Side-chain swaps in a minibinder against an Alteromonadaceae ABM domain-containing protein

The starting design was a 65-residue minibinder that laid two helices against a mostly helical face of its target, an ABM domain-containing protein from Alteromonadaceae. All structures and binding outcomes described here were predicted computationally, and none was measured.

Target sequence: MSVKRRRTFHLSGINPRQKKELMMTVCVIATARTSLSDAAKVTALFETLQEHSRKEEGCIQYDLGLREVDEEVEVLVMEQWTSQAALDDHMTLPHFTAFQEVSEGLIKDVTMHVYTLHS

Starting binder sequence: MSKSERQKEFERRLKRYLQNAEAALDMLALFPEIKGKPSREKVIKILNMAVEELEKAIQLVKENQ

Predicted complex (target, then binder):
């Protein structure tokens, strides 16, 4: 009678597949442009954002890239978060919201793409 | 939760609120001077972000036994 053992994840009405999807790592690729004359200050803003974002428990990766394009500087942000909830929380925190206020008018052409990590 | 685990959780939460306040102030300190003087409204908004985190820290300390 006790020879069959199965683990069934049926805890609060959320099936195991839904729980796995809620816990999946989220990747973000974001870019922004700034002028050459503003680049040093914009880089400092992104470095400050990076420093504080890396302190969040849900932050796996927060890396910056830079390149010159058509006499502008493009900032690349490569992020990984432990979950979508961790990313959502990040966007409510003061380093993010203050960054948005301070960077207004200094950055343009912002793109952000969010992915679920597949491996 | 043991007394050691409760103390570590209190310290973790307090540190987080203090870091959040610091982050807002670090951003404010970088407010771009090349735009002339900062908007009073934006300065106050960012200062309030820090104040809100410090108020959470104060409340946490008051609740800790």
């Amino acid at each position: 009678m006790s020879v069959k053992r199965r683990r069934t994840f049926h805890l609060s009405g959320i099936n195991p597949r839904q729980k796995k999807e809620l816990m999946m790592t989220v990747c973000v690729i974001a870019t922004a442009r700034t002028s050459l004359s503003d680049a040093a200050k914009v880089t400092a803003l992104f470095e400050t954002l990076q420093e504080h974002s890396r302190k969040e428990e849900g932050c796996i990766q927060y890396d910056l890239g830079l390149r010159e394009v058509d006499e502008e500087v493009e900032v690349l942000v490569m992020e990984q978060w432990t979950s979508q909830a961790a990313l959502d929380d990040h966007m409510t925190l003061p380093h993010f919201t203050a960054f948005q206020e301070v960077s207004e008018g200094l950055i343009k052409d912002v793109t952000m793409h969010v992915y679920t990590l597949h491996s | 939760m043991s007394k050691s685990e409760r103390q570590k959780e209190f310290e973790r939460r307090l540190k987080r609120y203090l870091q959040n306040a610091e982050a807002a102030l670090d951003m404010l300190a970088l407010f771009p001077e090349i735009k002339g003087k900062p908007s009073r409204e934006k300065v106050i908004k960012i200062l309030n972000m820090a104040v809100e985190e410090l108020e959470k820290a104060i409340q946490l300390v008051k609740e800790n036994q």

Binder helix 1 ran past the target's Glu57 and His52, then set Met27, Leu30, Phe31 and Ile34 against a largely hydrophobic target surface that included Leu45, Leu49, Phe99, Val102 and Leu106. Helix 2 followed the target from Pro94 to Glu104, with binder Lys42 and Lys45 facing glutamates. Each round changed the parent sequence, meaning the best binder up to that point.

1. Swapping Gln19 to Lys, Ala24 to Phe and Ile34 to Ser, all in helix 1, was predicted to be severely damaging. Position 19 stayed at the fringe of the interface. Phe24 pressed against target Pro94 and Ala98, which alanine had only grazed, and Ser34 gave up the isoleucine's contact with target Leu106. Crowding at 24 and lost hydrophobic contact at 34 were both plausible causes, and no swap was kept.

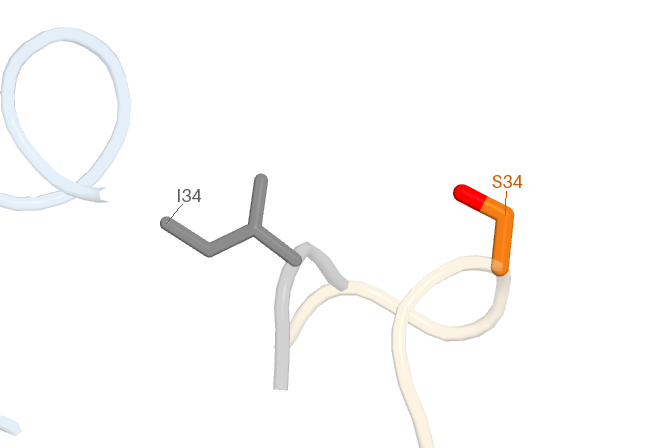
Ile34 to Ser, with the old binder laid onto the new pose, the old side chain gray and the new one orange; target residues, blue in other close-ups, are too distant to be drawn. Throughout, dashed lines are the polar contacts of just the one model drawn; the text follows the consensus of the predictions, so the two can differ.

2. Arg12 to Ile together with Glu53 to Gln came out ahead in the prediction. Ile12 lost the arginine's salt bridge to target Glu57, while Gln53, in helix 2, rested on target Pro94 as the glutamate had. The backbone of binder Ile34 gained a hydrogen bond to target Lys41. A neutral amide may have suited the nonpolar proline better than a charge, though neither swap was isolated. Both entered the parent sequence.

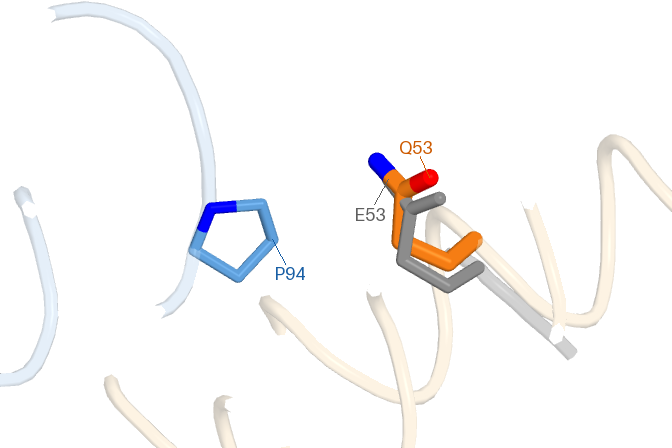
Glu53 to Gln, beside target Pro94.

3. The combination of Arg16 to Phe, Lys42 to Arg and Ile46 to Ala was computed to be strongly unfavorable. Phe16 reached target Leu93, and Arg42 preserved the salt bridges to target Glu101 and Glu104, though not the hydrogen bond to the Glu101 backbone. Ala46 was too short to cover target Ala98 and Glu101 as isoleucine had. That gap under helix 2 was a likely contributor, and all three swaps were dropped.

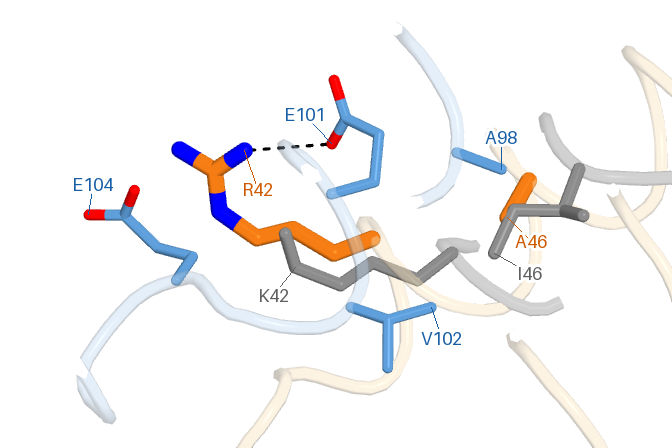
Lys42 to Arg and Ile46 to Ala, with target Ala98, Glu101, Val102 and Glu104.

4. Lys42 to Tyr, made alone, came out behind in the prediction. The lysine had paired with target Glu101 and Glu104 and donated a hydrogen bond to the Glu101 backbone, whereas tyrosine simply leaned on Glu101. This acidic patch appeared to prefer a positive charge to an aromatic ring, and Lys42 stayed.

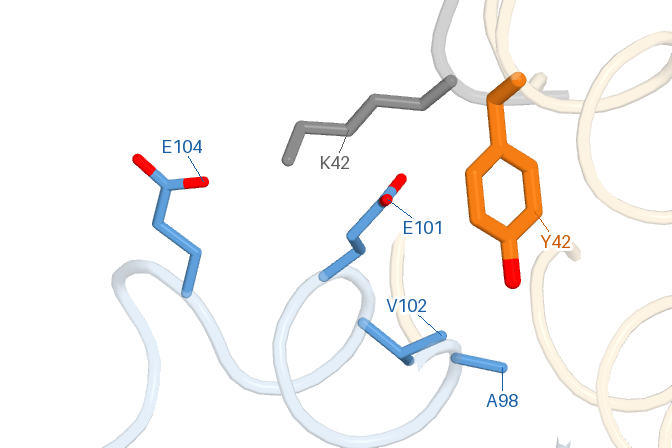
Lys42 to Tyr, with target Ala98, Glu101, Val102 and Glu104.

5. Ala24 to Ile was predicted to be highly damaging. The branched side chain made fuller contact with target Pro94 and Ala98, but binder Ile46 came off Ala98 and the hydrogen bond to target Lys41 disappeared. As with phenylalanine in round 1, extra bulk here may have wedged apart surfaces that alanine allowed to sit close. The parent sequence kept Ala24.

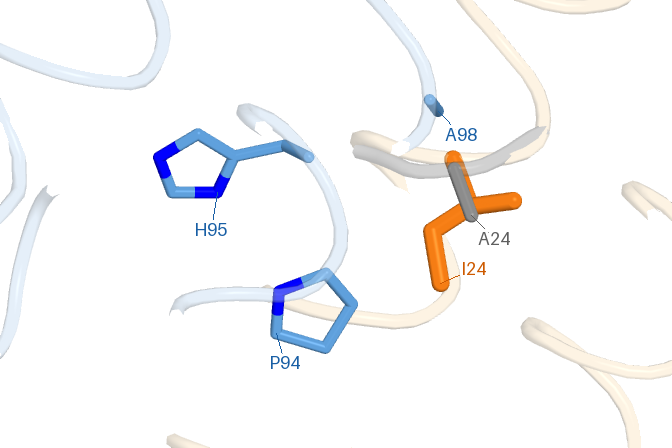
Ala24 to Ile, next to target Pro94, His95 and Ala98.

6. With Lys35 to Gln, Met49 to Asp and Gln53 to Ile, the design came out far behind in the prediction. Gln35 hydrogen-bonded to the target backbone at Val102 and Glu104 but left Leu106, and Ile53 remained on target Pro94. Asp49 lost the methionine's close fit against target Thr97 and Ala98. A short carboxylate is a poor cover for such a surface and may have been the main cost, although the swaps were not separated. None was retained.

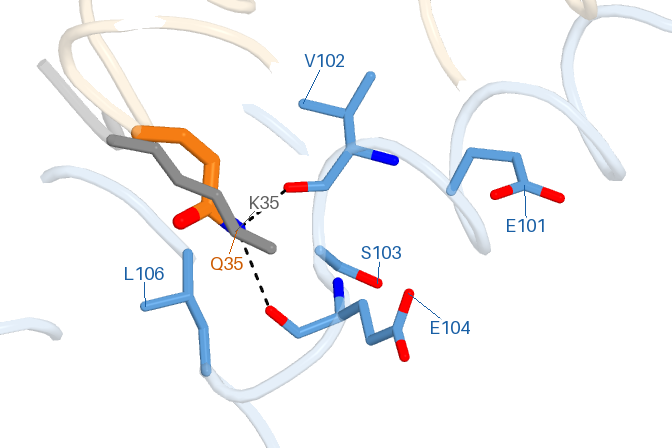
Lys35 to Gln, with target residues including Val102, Glu104 and Leu106.

7. Met27 to Phe was computed to be favorable. From helix 1, methionine had touched target Thr48, Leu49, Ala98 and Phe99. The ring held all four and added target Leu45, His95 and Val102. A broad, rigid hydrophobic group apparently filled this pocket between target helices better than a thin, flexible chain. Phe27 joined the parent sequence.

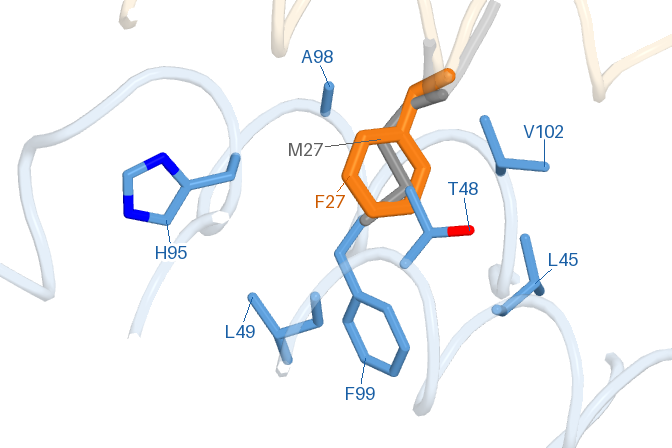
Met27 to Phe, among target Leu45, Thr48, Leu49, His95, Ala98, Phe99 and Val102.

8. Ala23 to Gly was predicted to be tolerated, with no clear change. Removing the methyl group left only glancing contact with target His52 and His95, while binder Asp26 settled against His52. The methyl either contributed little or was compensated by that neighbor. The alanine was retained.

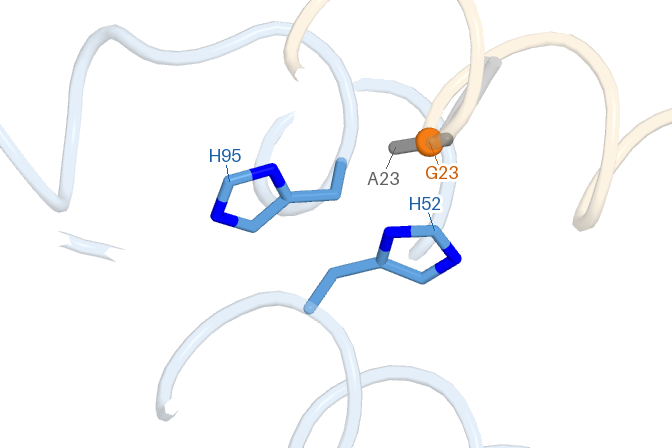
Ala23 to Gly, near target His52 and His95.

9. Phe27 to Val paired with Lys45 to Thr was computed to be very unfavorable. Valine reached only Ala98 and Val102 in the target pocket, losing the rest of the ring's contacts. In helix 2, Thr45 still touched target Glu101 but could not form the salt bridge. An underfilled pocket would agree with round 7, though the lost charge may also have mattered. Both swaps were discarded.

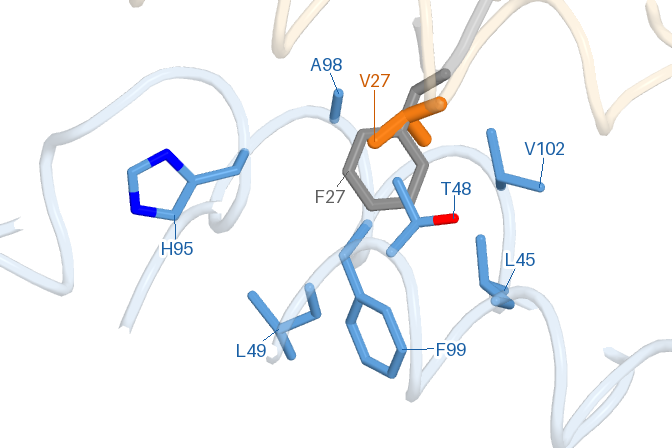
Phe27 to Val, with target residues including Leu45, Leu49, Ala98, Phe99 and Val102.

10. Lys3 to Glu came out level in the prediction. Near the start of helix 1, neither side chain made lasting contact with the target, which probably explained why even a charge reversal had so little effect. The parent sequence was unchanged.

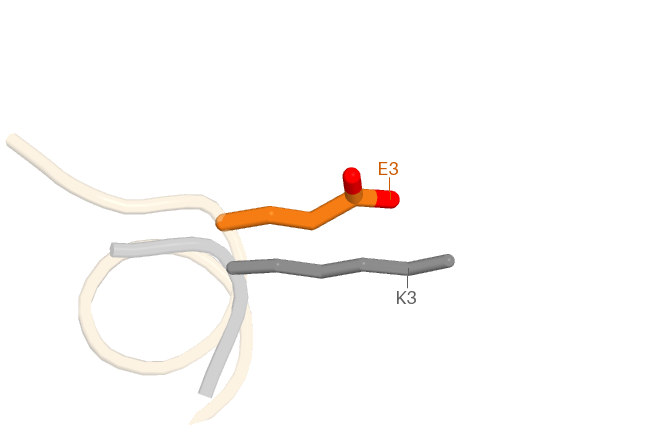
Lys3 to Glu, with no target residue near enough to be drawn.

11. Phe31 to Leu and Lys35 to Tyr were together computed to be neutral. Leucine took over the phenylalanine's contact with target Val102, suggesting that a ring was not essential there. Tyr35 kept the hydrogen bond to the target's Glu104 backbone and added one at Val102, but lost contact with Leu106. The pair was not carried forward.

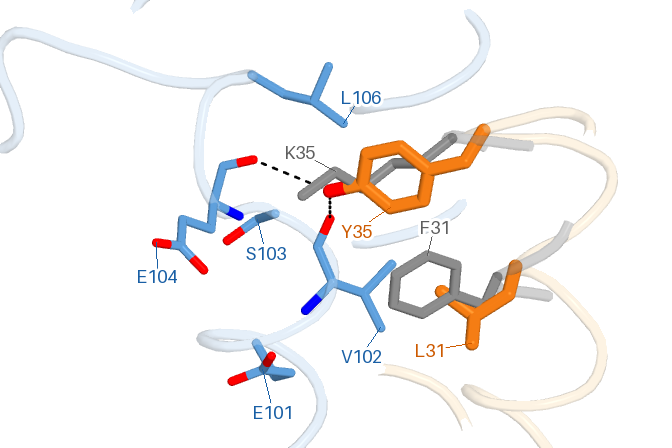
Lys35 to Tyr and Phe31 to Leu, with target residues including Val102, Glu104 and Leu106.

12. Swapping Ile12 to Arg, Pro32 to Tyr and Lys35 to Tyr was predicted to be advantageous. Arg12 restored the salt bridge to target Glu57. Tyr35 hydrogen-bonded to the target backbone at Val102 and Glu104, this time while also lying against Leu106. Position 32 had no persistent target contact before or after, though replacing proline could have altered the local backbone. The gain could not be assigned to any one swap, and all three passed into the parent sequence.

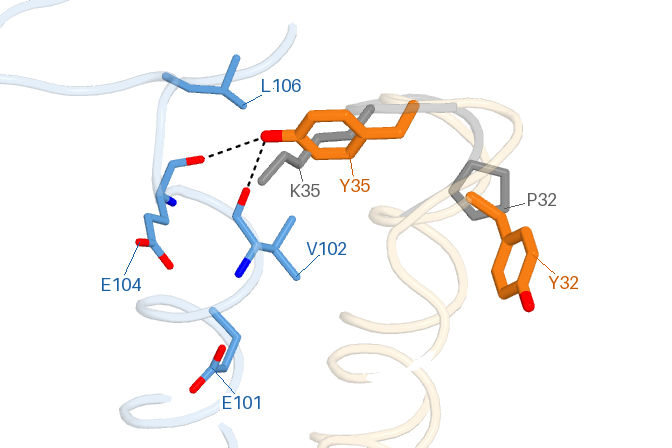
Lys35 to Tyr and Pro32 to Tyr, with target Glu101, Val102, Glu104 and Leu106.

13. Glu22 to Asp came out about even with the parent sequence in the prediction. Glutamate had rested on target His52, while the shorter aspartate only brushed His52 and Lys55. This helix 1 contact seemed to count for little, and the swap was not adopted.

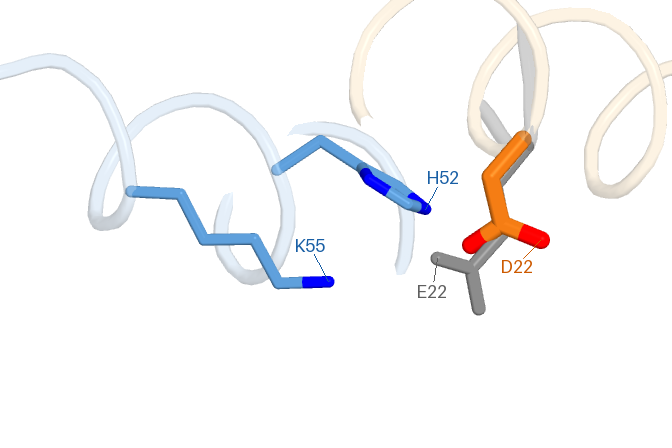
Glu22 to Asp, near target His52 and Lys55.

14. The set of Glu22 to His, Ile34 to Asp and Lys45 to Tyr was predicted to be severely damaging. His22 stayed on target His52. Asp34 lost the isoleucine's contact with target Leu45 and scarcely reached Lys41, forming no salt bridge. Binder Tyr45 lay against target Thr97 and Glu101 without the lysine's charge pairing. The losses at 34 and 45 echoed rounds 1 and 9, but neither position was changed alone. The set was rejected.

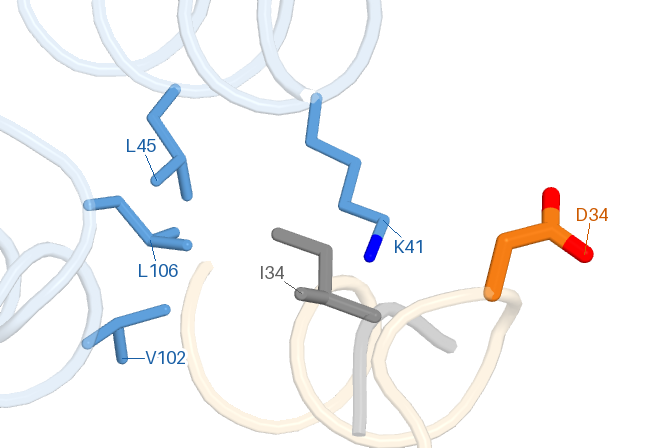
Ile34 to Asp, with target Lys41, Leu45, Val102 and Leu106.

15. Glu22 to Gln was computed to make little difference. Contact with target His52 loosened, and binder Asp26 no longer sat close to the like-charged target Glu51. Taken with round 13, this suggested that neither the length nor the charge of residue 22 was critical. Glu22 remained.

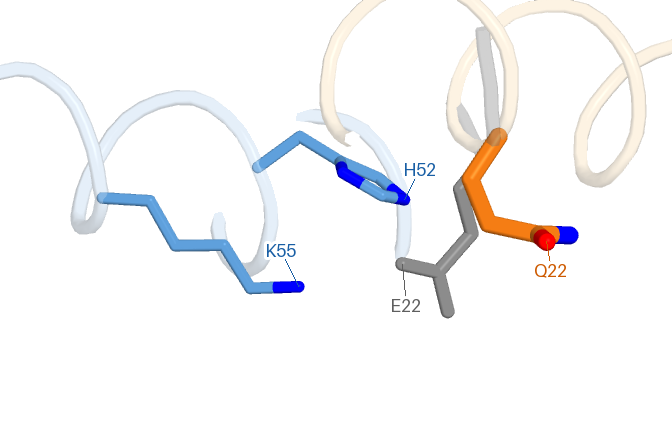
Glu22 to Gln, near target His52 and Lys55.

16. Arg12 to Phe with Phe31 to Ala was predicted to be tolerated, without a gain. Phe12 lay against target Glu57 with no salt bridge, and even the small Ala31 still touched target Val102. As in round 2, the charge pair at position 12 looked dispensable. Neither swap was kept.

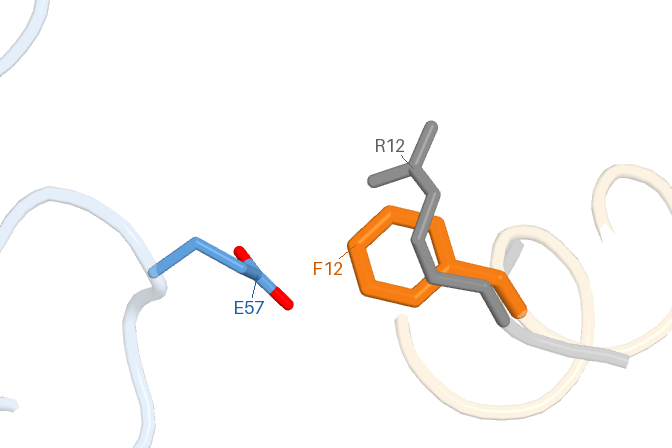
Arg12 to Phe, beside target Glu57.

17. A design carrying Arg12 to Lys, Ala23 to Ser and Phe31 to Leu came out level in the prediction. Lys12 maintained the salt bridge to target Glu57, and Leu31 stayed on target Val102. Ser23 sat against target His52 and His95 and added a hydrogen bond to the His95 backbone, which may only have repaid the cost of taking its hydroxyl out of water. The parent sequence stood.

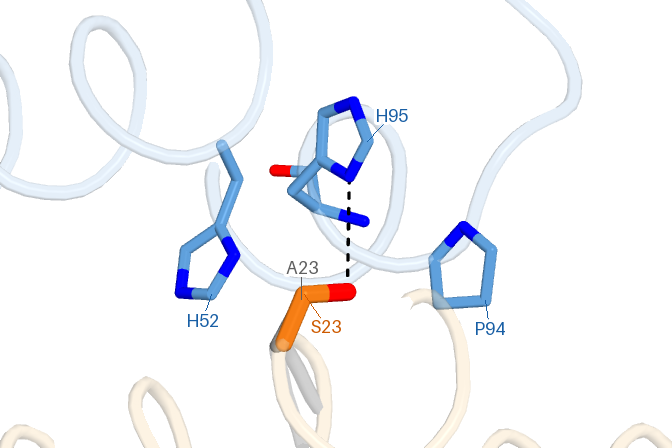
Ala23 to Ser, with target His52, Pro94 and His95.

18. Tyr35 to Phe was computed to be neutral. Without the hydroxyl, the hydrogen bonds to the target backbone at Val102 and Glu104 vanished, while the ring stayed on Leu106. Those bonds therefore seemed to add little net predicted binding strength. Tyr35 was left in place.

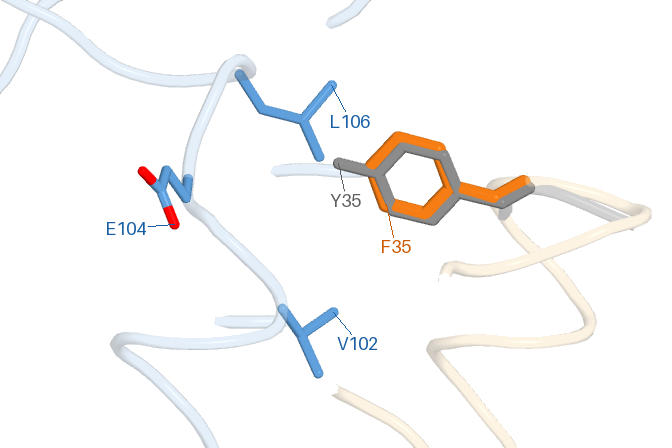
Tyr35 to Phe, with target Val102, Glu104 and Leu106.

The best design overall was the one from round 12, which had a confidently modelled interface and came out far ahead of the start in the prediction. It carried Met27 to Phe, Pro32 to Tyr, Lys35 to Tyr and Glu53 to Gln, with position 12 back at its original arginine.

Final binder sequence: MSKSERQKEFERRLKRYLQNAEAALDFLALFYEIYGKPSREKVIKILNMAVEQLEKAIQLVKENQ

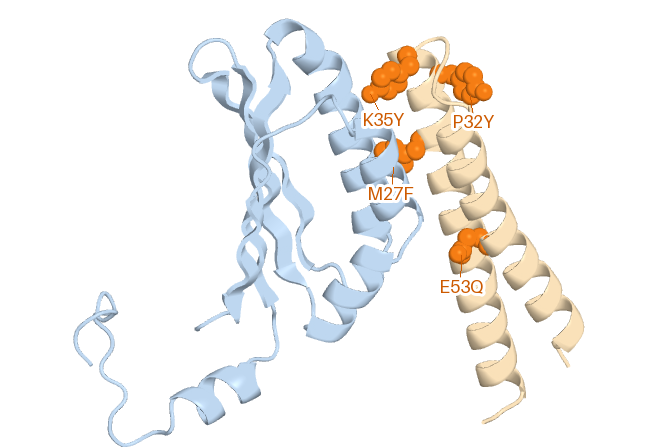
The whole final complex, with the target pale blue, the binder pale orange and the side chains that differ from the start shown as orange spheres.

Against this target, the predictions most clearly favored three binder features, each supported by a single swap. These were a large aromatic residue at 27 for the pocket around target Leu49 and Phe99, a small residue at 24 opposite target Pro94 and Ala98, and a positive charge at 42 beside target Glu101 and Glu104. Combined swaps suggested, less firmly, hydrophobic side chains at binder positions 34, 46 and 49 and a lysine at 45. Binder Tyr32, Tyr35 and Gln53 belonged to favorable combinations, but their separate contributions remained unknown.

Binder positions 3, 12, 22, 23 and 31 accepted substitutions, though only small residues were tried at 23, and extra hydrogen bonds from 23 or 35 brought no clear predicted benefit. The predictions favored keeping the hydrophobic surface covered and the charges along helix 2 paired. That meant avoiding bulk at 24 and loss of the charge at 42, and probably also avoiding small or polar replacements at 27, 34, 46 and 49 or a neutral residue at 45.